Mutating a minibinder against an Actinomycetes MIP18 family-like domain-containing protein

Target sequence: MNRGWSLPVDLAPDVERHLDQIVDPCSTASVLSMSILAMGLIRDVTSSDDGVLTVHLRLTSPSCMMVGYIAREATQRLRTLPGVTDVVVAPDEGLDWDPSMMDAAVAEERNKRLRLLDLSNVIA

Starting binder sequence: PKELRKQFQKLVDEMKQFAMDFQNKPDDDSPEDSKEFLKRFQKMMQRLKKLAILLGINPDMLWYLFH

This is the structural model for those sequences.
């Protein structure tokens, strides 16, 4: 289990791959577009005995406006997996996220690009 | 500078309304709707980033407006 998620071993890599394809629309304000997985927005994914996946989101704030987008993308992508009968997206209260929860390799690449852009960015 | 701040706030309000409209839209299982939302929201975010830089606002803080 790459992320410590409580999923069958043969399902977990496909779930991770699909979630990593969902771009956070707000990350384009940053120098690097990031997936919802890379941003640390996925707290856990669990499955029921009858094949219902529950995607537990860790929101960056209580006022997140992207939950609807994330839910649609996750549902559309994950319902294609074998054995999955339904997908439920369950956001948290938006109080637990901090920048250290971003994927370390992606966070390093983002910081590298921020350093390079400082040479061309003018702050008024 | 006062005019630039008004443009920034107007765009923020438009982006919030666009996101709320999408969130309230009935899900018809069409993947085109979410892909179009992403494309349009990203375009608006790039415009907002340009205004933020001109106003001296850290662009990395912009996502908190919508998250």
């Amino acid at each position: 289990m790459n992320r410590g998620w409580s999923l069958p071993v043969d399902l977990a890599p496909d779930v991770e791959r699909h979630l990593d394809q969902i771009v956070d629309p707000c990350s384009t304000a940053s120098v690097l577009s990031m997936s919802i997985l890379a941003m640390g927005l996925i707290r856990d994914v669990t499955s029921s005995d009858d094949g219902v996946l529950t995607v537990h989101l860790r929101l960056t704030s209580p006022s997140c406006m992207m939950v609807g987008y994330i839910a649609r993308e996750a549902t559309q992508r994950l319902r294609t997996l074998p054995g999955v009968t339904d997908v439920v997206v369950a956001p948290d209260e938006g109080l637990d996220w901090d920048p250290s929860m971003m994927d370390a390799a992606v966070a390093e690449e983002r910081n590298k690009r921020l350093r390079l852009l400082d040479l061309s960015n003018v702050i008024a | 500078p006062k005019e630039l701040r008004k443009q920034f706030q107007k765009l923020v309000d438009e982006m919030k309304q666009f996101a709320m409209d999408f969130q309230n839209k009935p899900d018809d299982d069409s993947p085109e709707d979410s892909k179009e939302f992403l494309k349009r929201f990203q375009k608006m975010m790039q415009r907002l980033k340009k205004l933020a830089i001109l106003l001296g606002i850290n662009p990395d803080m912009l996502w908190y407006l919508f998250h």

All structures and binding outcomes below were predicted from models of the binder-target complex, and none was measured.

Round 1. Mutations: S34->N + R40->E. Predicted effect on the binder's hold on the target: neither tighter nor looser. In the binder's second helix, N34 kept serine's hydrogen bond to target E73 and added one to Q76, but gave up contact with Y69, apparently an even trade. Position 40 made no steady target contact with either charge. The starting design remained the parent sequence.

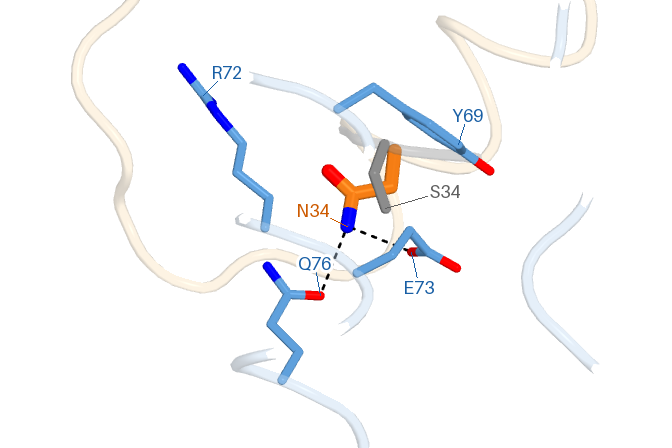
S34->N near target Y69, R72, E73 and Q76, with the old side chain gray, the new one orange and target residues blue. In every panel, a dashed line is a polar contact in that particular model; the discussion ignores those that don't recur across predictions.

Round 2. Within the binder, K25->I + P26->I decreased the predicted affinity for the target. Both sat in the loop after the first helix. I25 preserved the backbone hydrogen bond to target R72, but binder D27 lost contact with that arginine, and binder S30 lost its bond to target Q76. Removing proline's rigidity may have unsettled the loop. The pair was discarded.

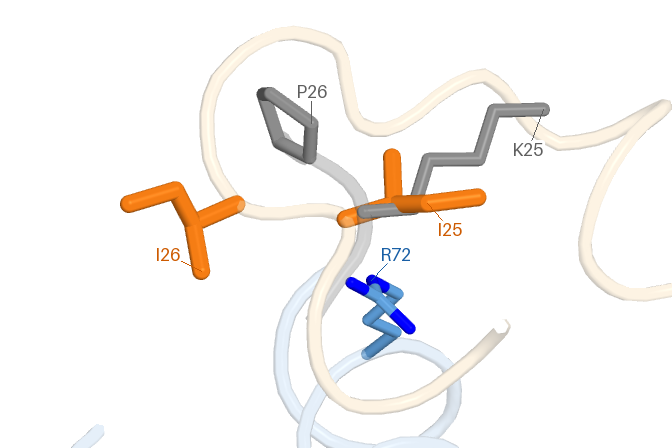
K25->I + P26->I beside target R72.

Round 3. When P26->S + L38->S + F41->W + F66->Y was applied, predicted binding went down. Binder S38 and W41 kept their predecessors' partners around target P25, although serine offered much less nonpolar surface than leucine. Binder Y66 lost phenylalanine's contact with target C26 and its backbone bond to M65. No single mutation could be blamed, and none was kept.

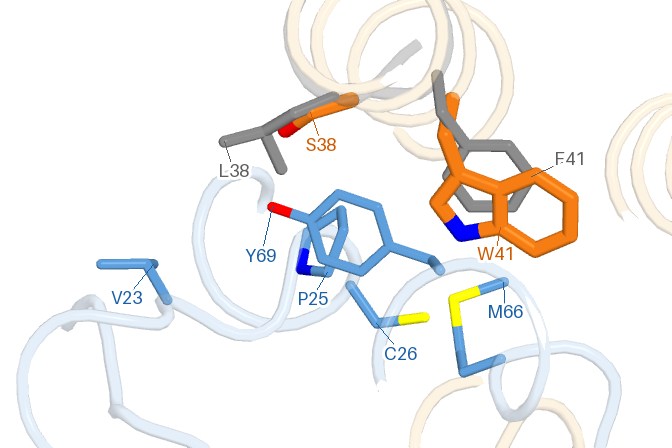
F41->W + L38->S among target V23, P25, C26, M66 and Y69.

Round 4. Mutations: D60->E + Y64->P. Effect on the modelled hold: tighter. In the binder's third helix, E60 retained the salt bridge to target R110, touched L114, and hydrogen-bonded to S30 and the V31 backbone. Glutamate's extra methylene probably supplied the reach. Binder Y64 had only grazed target W97 and P64 made no steady contact, though proline could have contributed by reshaping the helix. This became the parent sequence.

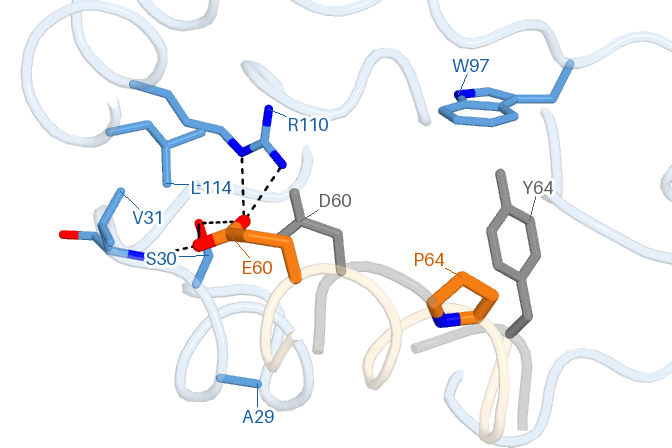
D60->E + Y64->P with target S30, V31, W97, R110 and L114.

Round 5. The P26->M + L38->I change lowered the binder's computed affinity. Binder I38 still lay against target P25 and Y69, and M26 only brushed R72, so the direct contacts explained little. As with both earlier replacements of P26, binder D27 lost contact with target R72, suggesting that proline helped position the loop. The parent sequence stood.

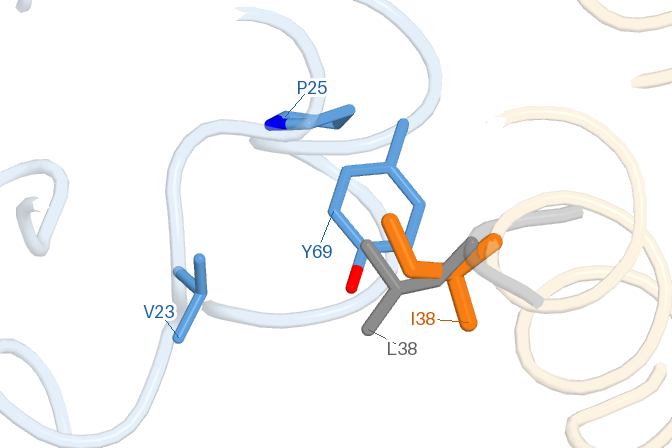
L38->I beside target V23, P25 and Y69.

Round 6. With Q23->N + K39->E applied, predicted binding stayed flat. In the binder's first helix, Q23 had hydrogen-bonded to the backbone of target V67 and G68, whereas the shorter N23 bonded to that of M65 and G68. Either amide seemed to suit this stretch of main chain. Binder position 39 had no steady partner before or after. Neither mutation was adopted.

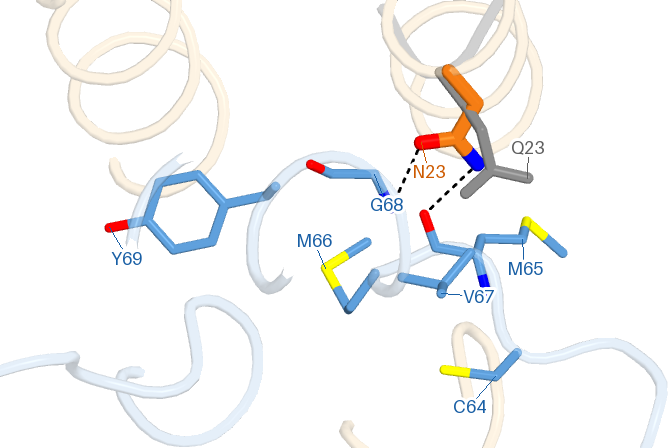
Q23->N along target C64 through Y69.

Round 7. Mutations: F37->Q + Q46->K. Predicted effect on the hold: far looser. The complex could not be modelled with confidence, so the new contacts were unknown. In the parent sequence, F37 had rested against target M66 and Y69, and Q46 against T28. Putting a polar amide in place of an aromatic ring on that hydrophobic patch was the likelier cause, though the lysine was not tested separately. Both were dropped.

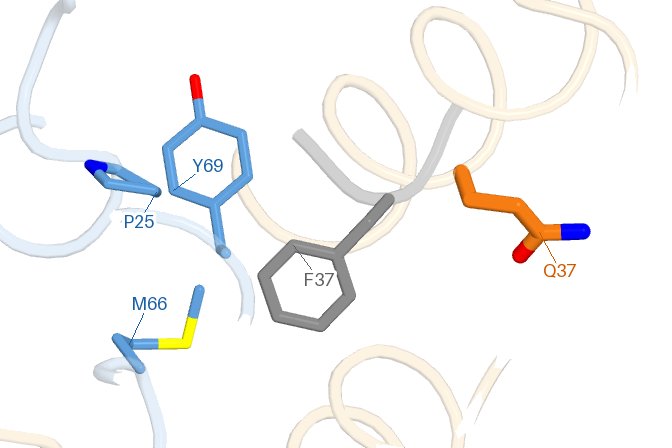
F37->Q with target P25, M66 and Y69.

Round 8. Within the binder, K25->S + W63->I increased the predicted affinity. Loop residue S25 kept the backbone bond to target R72 and added another through its hydroxyl, while removing a positive charge near the arginine. In the third helix, I63 still touched target C26 but gave up tryptophan's contacts with M39, T60 and W97, so that bulk was apparently dispensable. Both mutations entered the parent sequence, with their separate contributions unresolved.

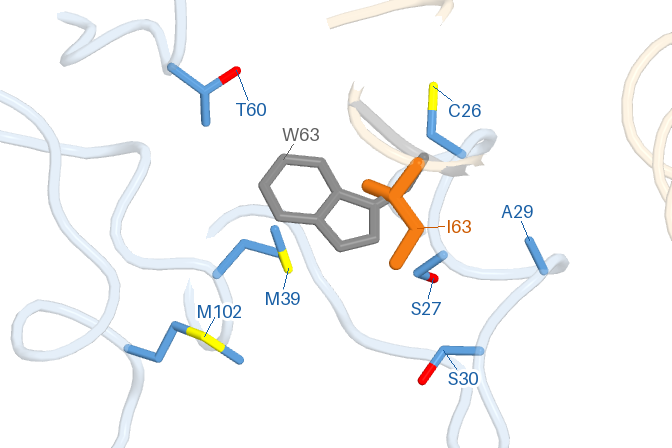
W63->I near target C26, S30, M39 and T60.

Round 9. When A19->V + Q23->N + S34->N + E36->R was applied, predicted binding went up. In the first helix, V19 extended alanine's contact with target M65 to M66 as well. Binder N23 bonded to the target M65 backbone and N34 to E73 and Q76, while R36 had no steady partner. Both asparagines had appeared in neutral rounds, making valine's added nonpolar contact a plausible but unproven source of the gain. All four were carried forward.

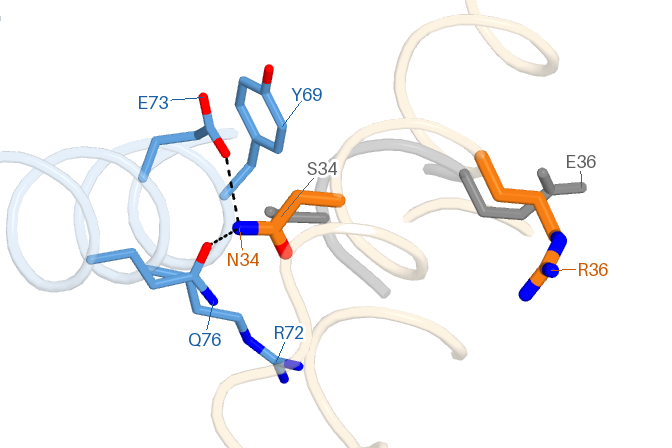
S34->N + E36->R with target Y69, R72, E73 and Q76.

Round 10. Mutations: P31->A + F41->W. Effect on the computed hold: essentially none. Binder W41 stayed against target P25 and M66 and hydrogen-bonded to T28 and the P25 backbone, but lost C26. Binder A31 settled against target Q76, while the bonds from binder N34 to Q76 and binder Q42 to T28 disappeared. Gains and losses seemed to cancel, and the parent sequence was retained.

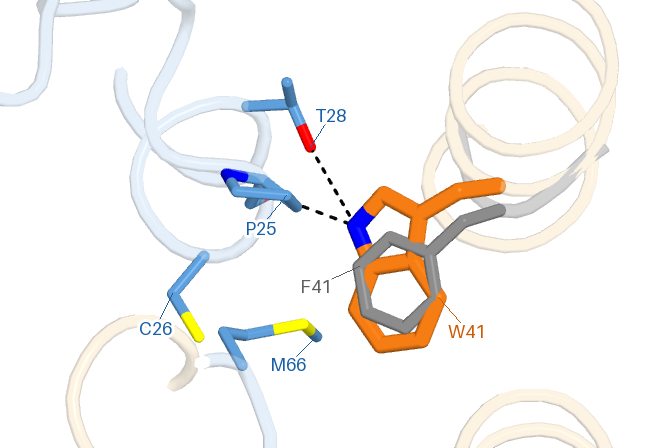
F41->W among target P25, C26, T28 and M66.

Round 11. The E60->K + I63->V change reduced the binder's expected affinity. K60 kept contact with target L114 but lost the R110 salt bridge and the hydrogen bonds to S30 and V31. A positive side chain probably fit poorly where a carboxylate had paired with arginine. The smaller V63 touched target C26 but no longer S30. Neither was kept.

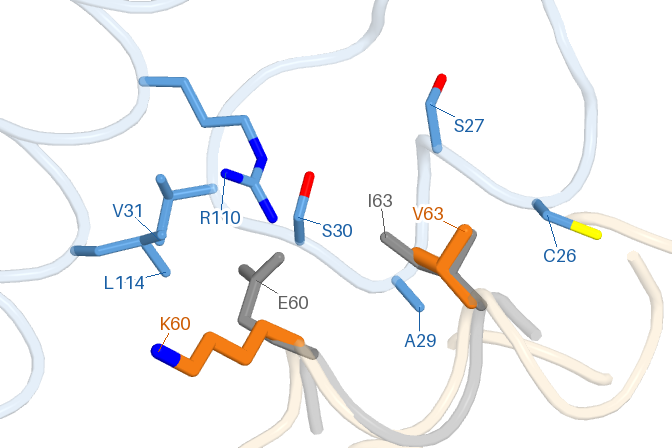
E60->K + I63->V near target C26, S30, V31, R110 and L114.

Round 12. With N34->R + K49->R applied, predicted binding fell sharply. Binder R34 formed a salt bridge with target E73, but also lay against the like-charged R72, which lost its contacts with binder S25 and D27. Binder R49 shifted lysine's hydrogen bond from the target T28 backbone to that of A29. The new salt bridge may have come at the expense of the loop's grip. The pair was rejected.

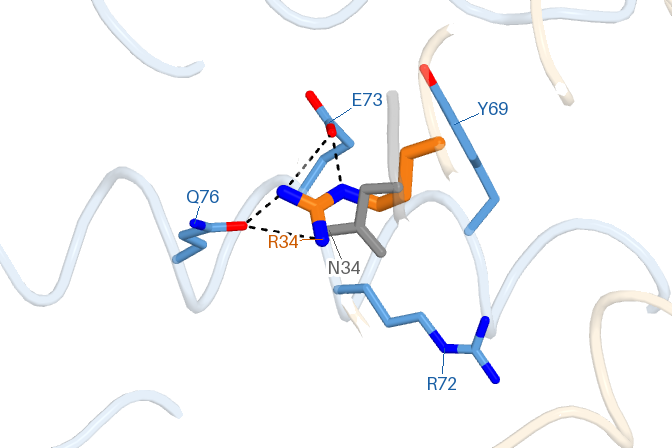
N34->R among target Y69, R72, E73 and Q76.

Round 13. Mutations: F41->R + M45->G. Effect on the predicted hold: much looser. Binder R41 touched target P25 but not C26 or M66, and G45 scarcely reached T28 and A29, which methionine had covered. The second helix thus gained a charge on a largely nonpolar face and a glycine that could weaken its fold, either of which might have been costly. The parent sequence stayed.

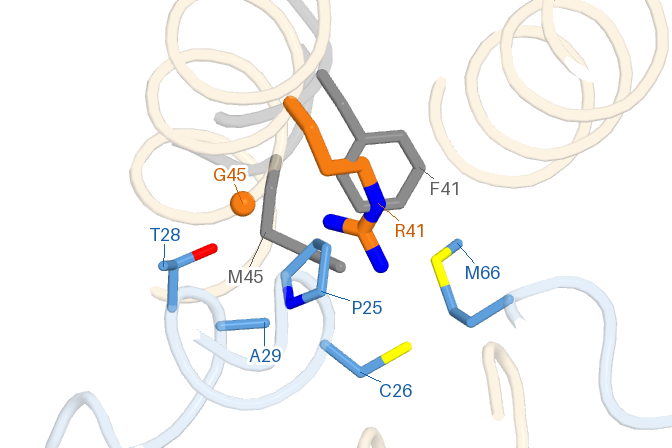
F41->R + M45->G facing target P25, C26, T28, A29 and M66.

Round 14. Within the binder, V19->I + N23->L + D27->W + I63->M decreased the modelled affinity. I19 kept valine's partners, W27 touched target R72 and T75, and M63 touched C26 and S27. L23 met target G68 and bonded to R72 through its backbone, but could not replace asparagine's side-chain bond to M65. Binder L38, F41 and L62 also lost contacts, hinting that the larger residues disturbed the fit. All four were discarded.

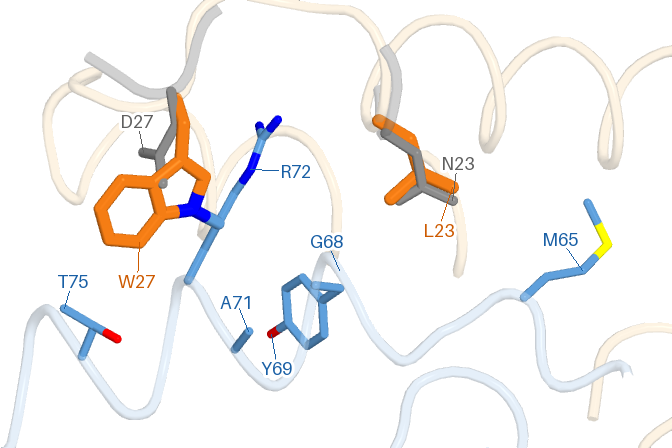
N23->L + D27->W near target M65, G68, R72 and T75.

Round 15. When D29->P + E60->Q was applied, predicted binding dropped steeply. Binder P29 touched target R72 but lost aspartate's salt bridge to R79. Q60, nearly glutamate's shape without its charge, only skimmed target R110 and lost S30, V31 and L114. Binder S25 also let go of target R72. Charge probably mattered, though the two mutations were not separated, and neither was retained.

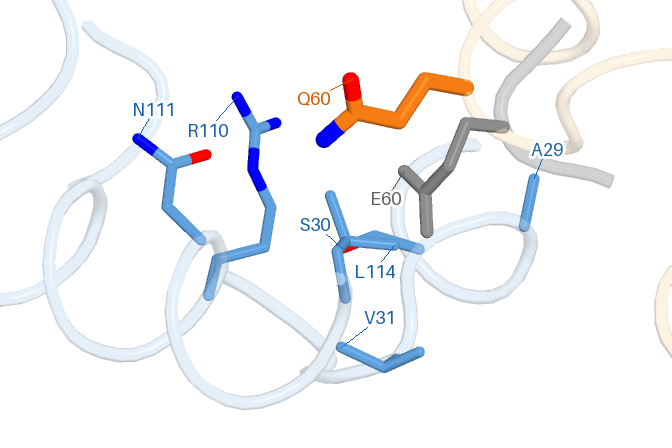
E60->Q near target S30, V31, R110 and L114.

Round 16. Mutations: N34->E + K49->E. Predicted effect on the hold: far looser. Binder E34 swapped its bonds to target E73 and Q76 for a salt bridge with R72, which lost its bond to the binder S25 hydroxyl. Binder E49 lost lysine's bond to the target T28 backbone, as a carboxylate cannot donate one. As in round 12, a long charged residue at 34 may have disturbed R72, though position 49 changed both times. The pair was dropped.

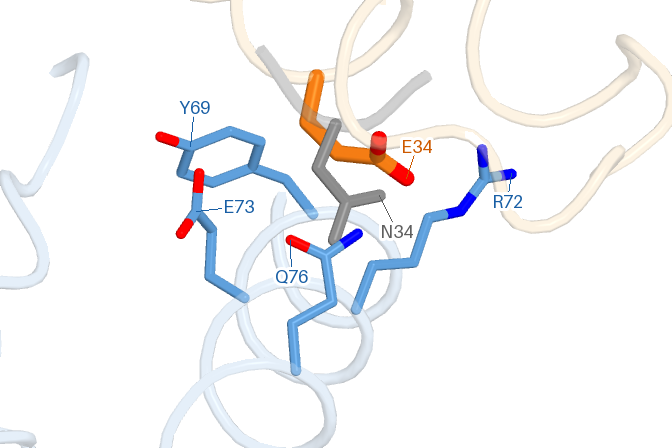
N34->E among target Y69, R72, E73 and Q76.

The best design was the parent sequence from round 9, carrying A19->V + Q23->N + K25->S + S34->N + E36->R + D60->E + W63->I + Y64->P. It was predicted to bind far better than the start, with a confidently modelled interface.

Final binder sequence: PKELRKQFQKLVDEMKQFVMDFNNSPDDDSPEDNKRFLKRFQKMMQRLKKLAILLGINPEMLIPLFH

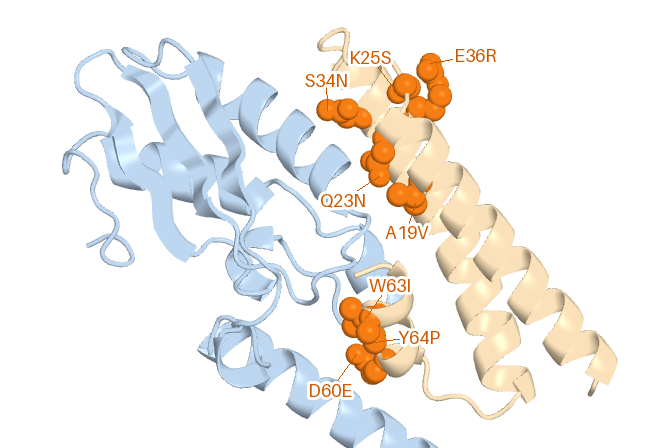
The final complex, with the target pale blue, the binder pale orange and side chains that differ from the start as orange spheres.

The predictions favored nonpolar cover for target P25, C26, A29, M65, M66 and Y69, supplied by binder V19, F22, F37, L38, F41, M45, I63 and F66. Around this core, they favored glutamate at binder position 60 for target R110, S30 and V31, and aspartate at 29 for target R79. Small neutral hydrogen-bonding residues suited binder positions 25 and 34, facing target R72, E73 and Q76, as did an amide at 23 and lysine at 49 for the target's backbone. Binder H67, never varied, bonded to target D24 and T60.

The predictions disfavored designs that put polar or charged residues at binder position 37 or 41, stripped the side chain from 45, replaced P26, removed the charge of E60, or combined a charged residue at 34 with a replacement for K49. Because mutations always came in groups, these preferences remained inferences. A new salt bridge alone was no guarantee of better predicted binding, especially where the binder's loop lost contact with target R72.